Substitutions in a minibinder against RMT2

The target is the RMT2 domain of protein arginine N-methyltransferase 2 from Eremothecium gossypii.

Target sequence: TAAHQDTYLQTELEYIPGALVTKHNRDGVMMDWETDIMRVAAASIVKNREPAECQVLNIGFGMGIIDGFLQEQRPTRHYICEAHPDVLARMRREGWYERPDVVILEGRWQDTLSRLLDDGTVFFDGIYYDTFSEHYTDMLELYDLVVGLIKPCGIFSFFNGLGADRQVCYDVYRRIVELDMATYGMTCEYTTIDLRQLPTWDNVRRSYFNCDHYYHPEISFQ

Starting binder: MFLDEEEFKILKKKAKKIMKKNAEEILKELEDYKDTLTEEDIEDVVEHFIDMVHNMFGKELLTREEIKKYLRRRIEELQ

Structure prediction before any mutation:
Amino acid sequence: TAAHQDTYLQTELEYIPGALVTKHNRDGVMMDWETDIMRVAAASIVKNREPAECQVLNIGFGMGIIDGFLQEQRPTRHYICEAHPDVLARMRREGWYERPDVVILEGRWQDTLSRLLDDGTVFFDGIYYDTFSEHYTDMLELYDLVVGLIKPCGIFSFFNGLGADRQVCYDVYRRIVELDMATYGMTCEYTTIDLRQLPTWDNVRRSYFNCDHYYHPEISFQ
Amino acid sequence: MFLDEEEFKILKKKAKKIMKKNAEEILKELEDYKDTLTEEDIEDVVEHFIDMVHNMFGKELLTREEIKKYLRRRIEELQ
């Protein structure tokens, strides 16, 4: 919950080759095995974009993998929400603040997205969520915001690690997300990616993911 | 929302019916695992289900203990 997120934001992070890890425990926060998943996700969330005005939002910069792929989609505006000081520092060093189409939303997504919703002047063709979340209740909070920020034809997706430490939990969470989305008048359609066939899968230690298949979610209004 | 006692009872009855319908969807997912479920698996599934039900109806119509008791009984019946 909020206490776990506050702990994360106070934990020092370190970038090493192929991963973002916690500095003291070396726990994986984000790893490059996710690259092919992120390529799929970037293409997925923009496929219904308005041709003249494509606005995208990524919540959780991490290693910048999906944001790099989103830049290749040439959005009109590219919003990035990030709260972690070490990640924000990396974004500054890599020149993300200097890109003319990029808007950096510094702070917790709970706060920054609420402000966007209250302003009512920005809506997204695609929204992606990929940041630290240990509990599904964080996702429930996110859903309330996403419904008000996404365009009628827009697509919401997230890095799907919900219950991914055990296959039965992964399958159940897939169904729970579908059921929850229905209460918002939205559908969640999954595509399955066989992780064993991805070129970046071999030799990767996965402290947060122990399934051989990845369920990529696409969420949109019915 | 302020509810009188009769409205609460009606809404609770409807919420319980919907909760049971959603439980059937979860039980369908669990069917393939019925012989290998650990207590840890069951505990996690039950917690996720409680969160879902509370998201739909809030915590007052169906308490944590009511939801937990129902789903655990249904899982035991699978095994």

Every structure and outcome here is a computational prediction, untested by experiment.

Round 1. We begin with N55R, in the binder's second helix, where asparagine rests against target L140. The predicted outcome for engagement of the target is an improvement, so we keep it. Arginine retains L140, reaches target Y136 and forms a salt bridge with target D180. Its length and positive charge probably help it reach an acidic partner that asparagine misses.

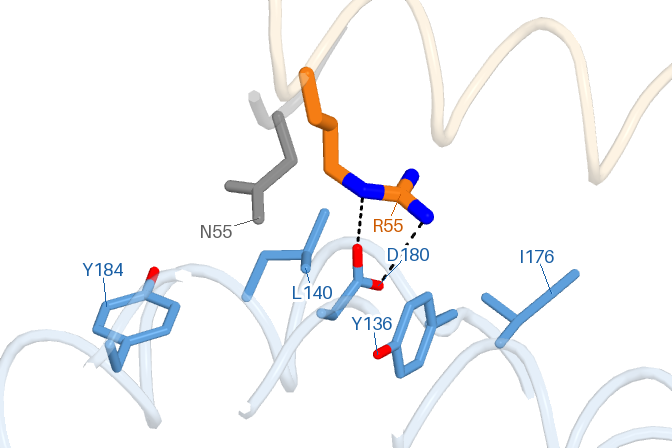
N55R near target Y136, L140 and D180, with the old side chain gray, the new one orange and target residues blue. The close-ups each come from a single predicted structure, whose polar contacts are dashed; only those that persist from model to model count as bonds in the text.

Round 2. D44I/H48G changes two second-helix residues: D44 pairs with target R166, and H48 lies against target Y173 and I176. Modelled binding is stronger than that of the best design so far, and both substitutions carry forward. I44 packs against target R166 and C169, while G48 only grazes histidine's former partners. A nonpolar contact and less bulk may let the helix settle better, but we cannot separate the two effects.

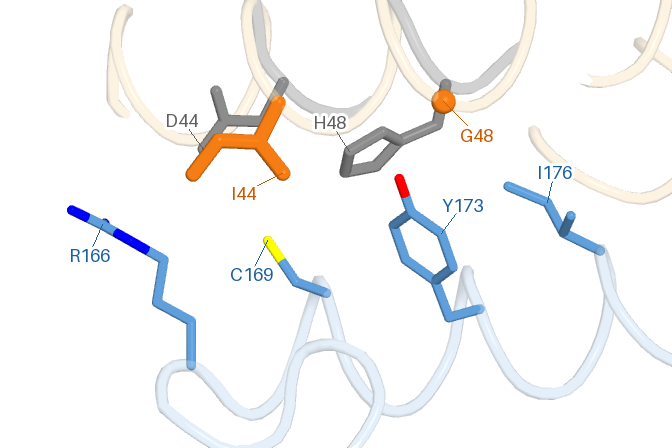
D44I/H48G beside target R166, C169, Y173 and I176.

Round 3. D41V replaces a second-helix aspartate that forms a salt bridge with target R166 and touches V168. All told, this variant is predicted to bind more weakly, so D41 stays. Valine keeps the V168 contact but loses the bridge, and binder E40 and I44 stop packing against R166. The acid may hold that arginine in place for its neighbors.

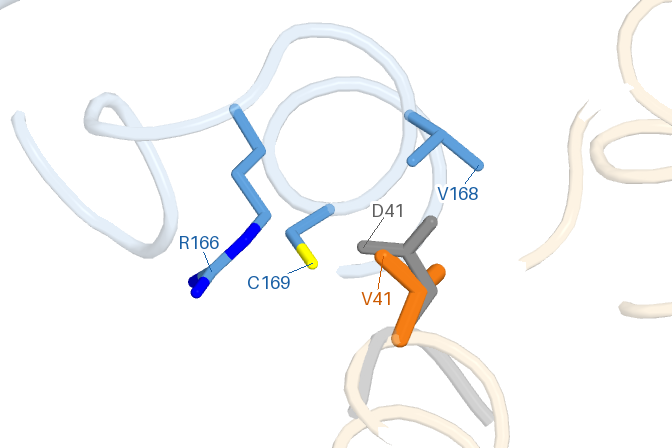
D41V beside target R166, V168 and C169.

Round 4. N22Q/R55H alters first-helix N22, which touches target L179, and the arginine that pairs with target D180. Computed affinity turns out higher, and we keep both. Q22 barely reaches L179, whereas H55 packs against target L140 and hydrogen-bonds to D180 and Y184. The binder backbone at 44 and 48 also gains hydrogen bonds to target Y173. Histidine's polar ring is a plausible contributor, though it is not tested alone.

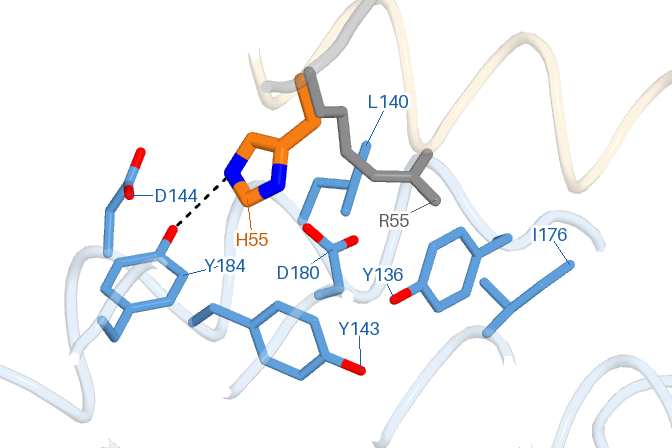
R55H among target Y136, L140, D180 and Y184.

Round 5. V45W/D51S changes second-helix residues that touch target V172 and T137, respectively. The predicted outcome is a large loss of engagement, and we discard the pair. The binder has no reliable placement, so we cannot read new contacts. Tryptophan may be too large for valine's space, although serine could also contribute.

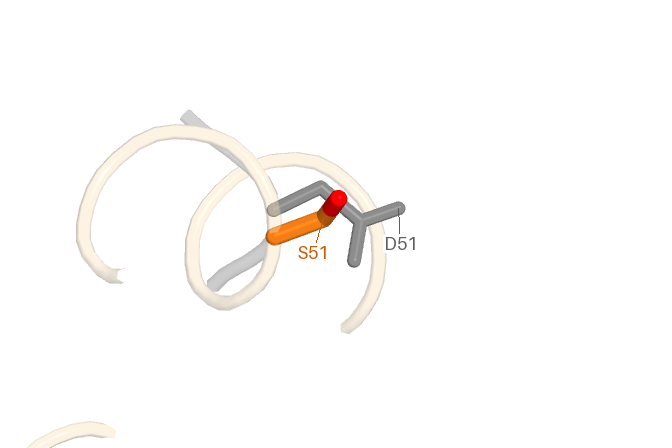
D51S, with the previous binder laid onto the new pose.

Round 6. Next is E29I/D41E. First-helix E29 touches target R175 and pairs with R174, but sits near the like-charged D171; binder D41 pairs with target R166. Expected binding is on par with the best design so far, which we retain. I29 packs against target D171, V172 and R175, and E41 against R166, V168 and C169. Added packing and reduced repulsion may offset the lost salt bridges.

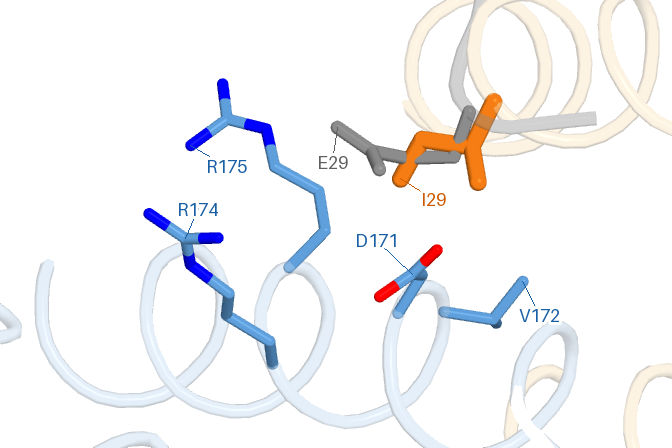
E29I beside target D171, V172, R174 and R175.

Round 7. D41E/M56Q again lengthens the acid facing target R166, and replaces a second-helix methionine resting on target T183. All told, the variant is predicted to bind about the same, and is not kept. E41 packs as in the previous round, while Q56 retains T183 and hydrogen-bonds to target D180. That bond may add little, or be offset by the missing bridge at 41.

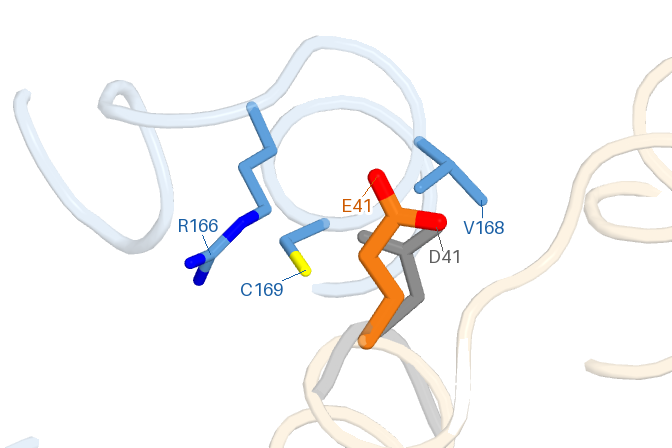
D41E beside target R166, V168 and C169.

Round 8. F8H/M56N changes first-helix F8, which has no consistent target contact, and the methionine on target T183. Computed affinity turns out essentially unchanged, so neither is adopted. H8 makes no lasting contact either, and N56 still touches T183. Position 56 seems to tolerate polar side chains.

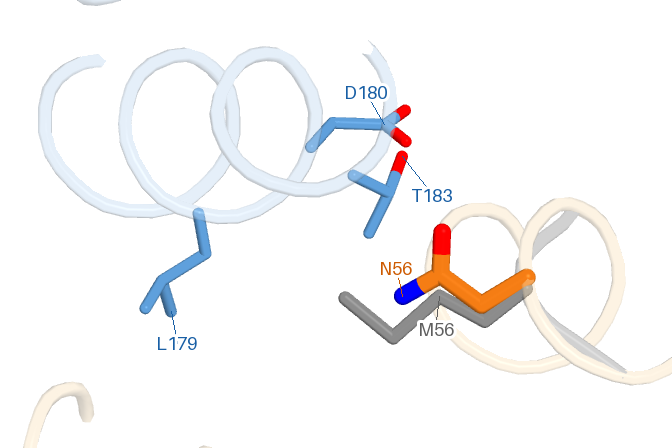
M56N near target L179, D180 and T183.

Round 9. Y33L/H55I replaces two polar rings. First-helix Y33 lies against target Q167 and V168 and hydrogen-bonds to D171, while binder H55 bonds to target D180 and Y184. The modelled outcome is a large loss, and both rings stay. No dependable pose emerges. Neither new side chain can hydrogen-bond, which may explain the result, but we cannot apportion the effect.

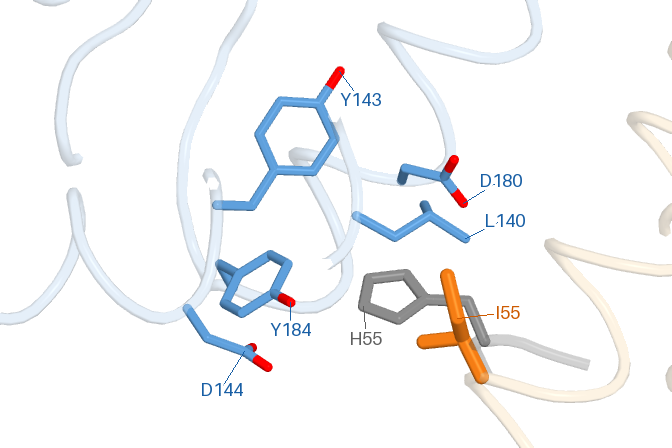
H55I near target L140, D180 and Y184.

Round 10. Y33V/D41W changes the tyrosine bonded to target D171 and the aspartate paired with target R166. Predicted binding is far weaker than that of the best design so far, and we drop the pair. The placement is again too uncertain to give contacts. Removing both polar links is a likely cause, perhaps compounded by tryptophan's bulk.

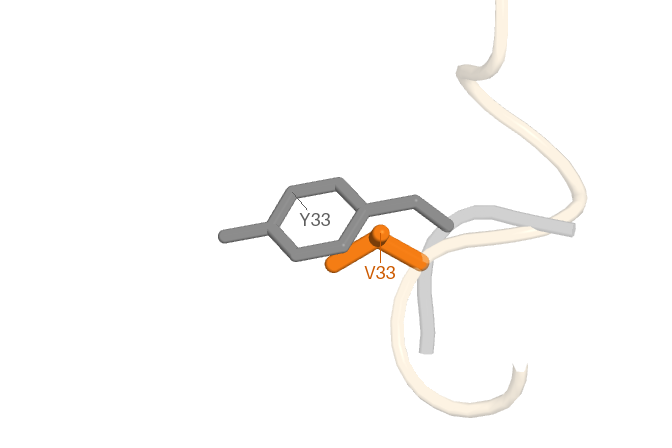
Y33V, with the previous binder laid onto the new pose.

Round 11. In the second helix, E40G/E47F replaces E40, which pairs with target R166, and E47, which brushes target Y173. Overall, the variant is expected to bind much as before, and is set aside. G40 loses steady contact, and F47 still only skims Y173. The salt bridge from position 40 appears more dispensable than the one from 41.

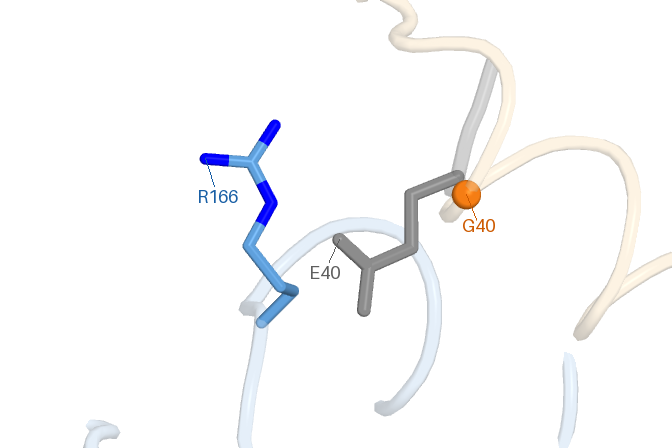
E40G beside target R166.

Round 12. E40D/H55F shortens that partner of target R166 and replaces the histidine bonded to target D180 and Y184. Predicted affinity turns out lower, so neither carries forward. D40 keeps its salt bridge. F55 packs against target L140, Y143 and Y184 without hydrogen bonds, and the binder's backbone bonds to target Y173 disappear. Since position 40 seems tolerant, losing histidine's polarity is the likelier cause.

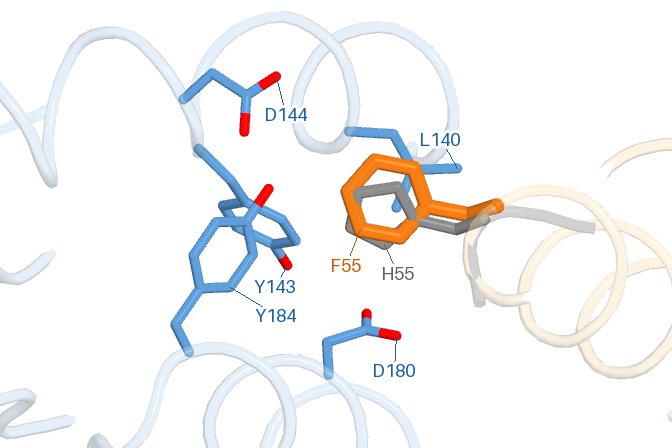
H55F among target L140, Y143, D180 and Y184.

Round 13. Y33M/M52Y changes the tyrosine at target Q167, V168 and D171, and a second-helix methionine lying against target I176, L179 and D180. The computed outcome for engagement is a large loss, and we reject the pair. M33 retains only V168, and Y52 loses I176. Both the missing hydrogen bond to D171 and the poorer fit of a rigid ring at 52 could matter.

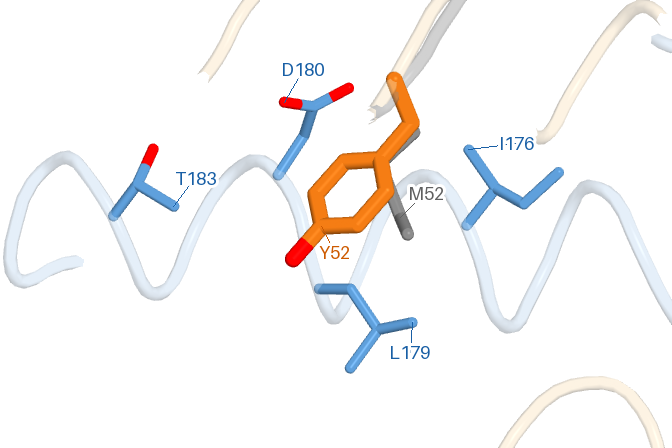
M52Y near target I176, L179, D180 and T183.

Round 14. Q22N/E29I restores asparagine where glutamine grazes target L179, and replaces the glutamate near target D171, R174 and R175. Modelled binding is slightly stronger than that of the best design so far, and we keep both. N22 packs against L179 again, and I29 against D171, V172 and R175. Closer packing and less repulsion may explain the small gain, though neither substitution is isolated.

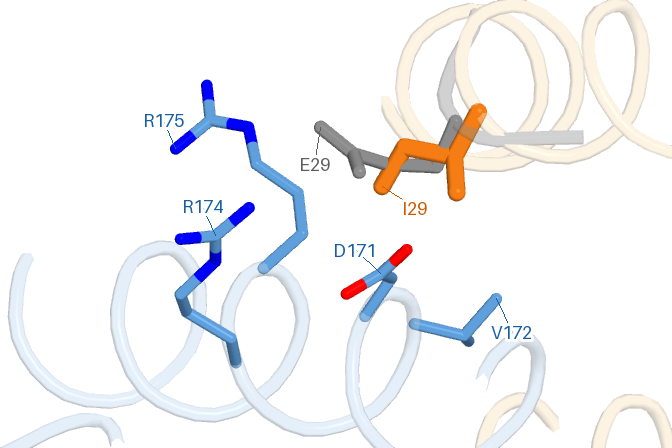
E29I beside target D171, V172, R174 and R175.

The best design overall carries E29I/D44I/H48G/N55H. It is predicted to bind far more strongly than the start, with a confidently modelled interface.

Final binder: MFLDEEEFKILKKKAKKIMKKNAEEILKILEDYKDTLTEEDIEIVVEGFIDMVHHMFGKELLTREEIKKYLRRRIEELQ

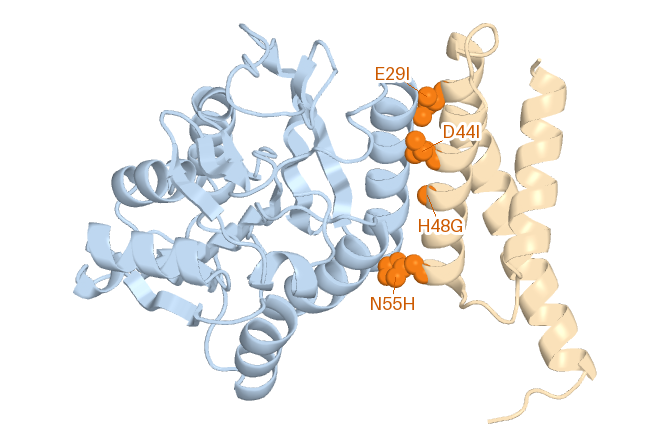
The final complex, with the target pale blue, the binder pale orange and side chains that differ from the start as orange spheres.

So what does this target want? The predictions favor two binder helices presenting nonpolar side chains, I26, I29, I44, V45 and M52, to the target helix bearing C169, V172, I176 and L179. Glycine at 48 is favored in combination with I44.

Around that core, they favor specific polar partners: aspartate at 41 for target R166, with glutamate apparently tolerated; histidine at 55 for target D180 and Y184; and tyrosine at 33 for target D171. Binder positions 8, 40, 47 and 56 look more permissive.

The predictions argue against valine at 41 and, on evidence from paired substitutions only, against purely nonpolar residues at 33 or 55 and large aromatic rings at 41, 45 or 52.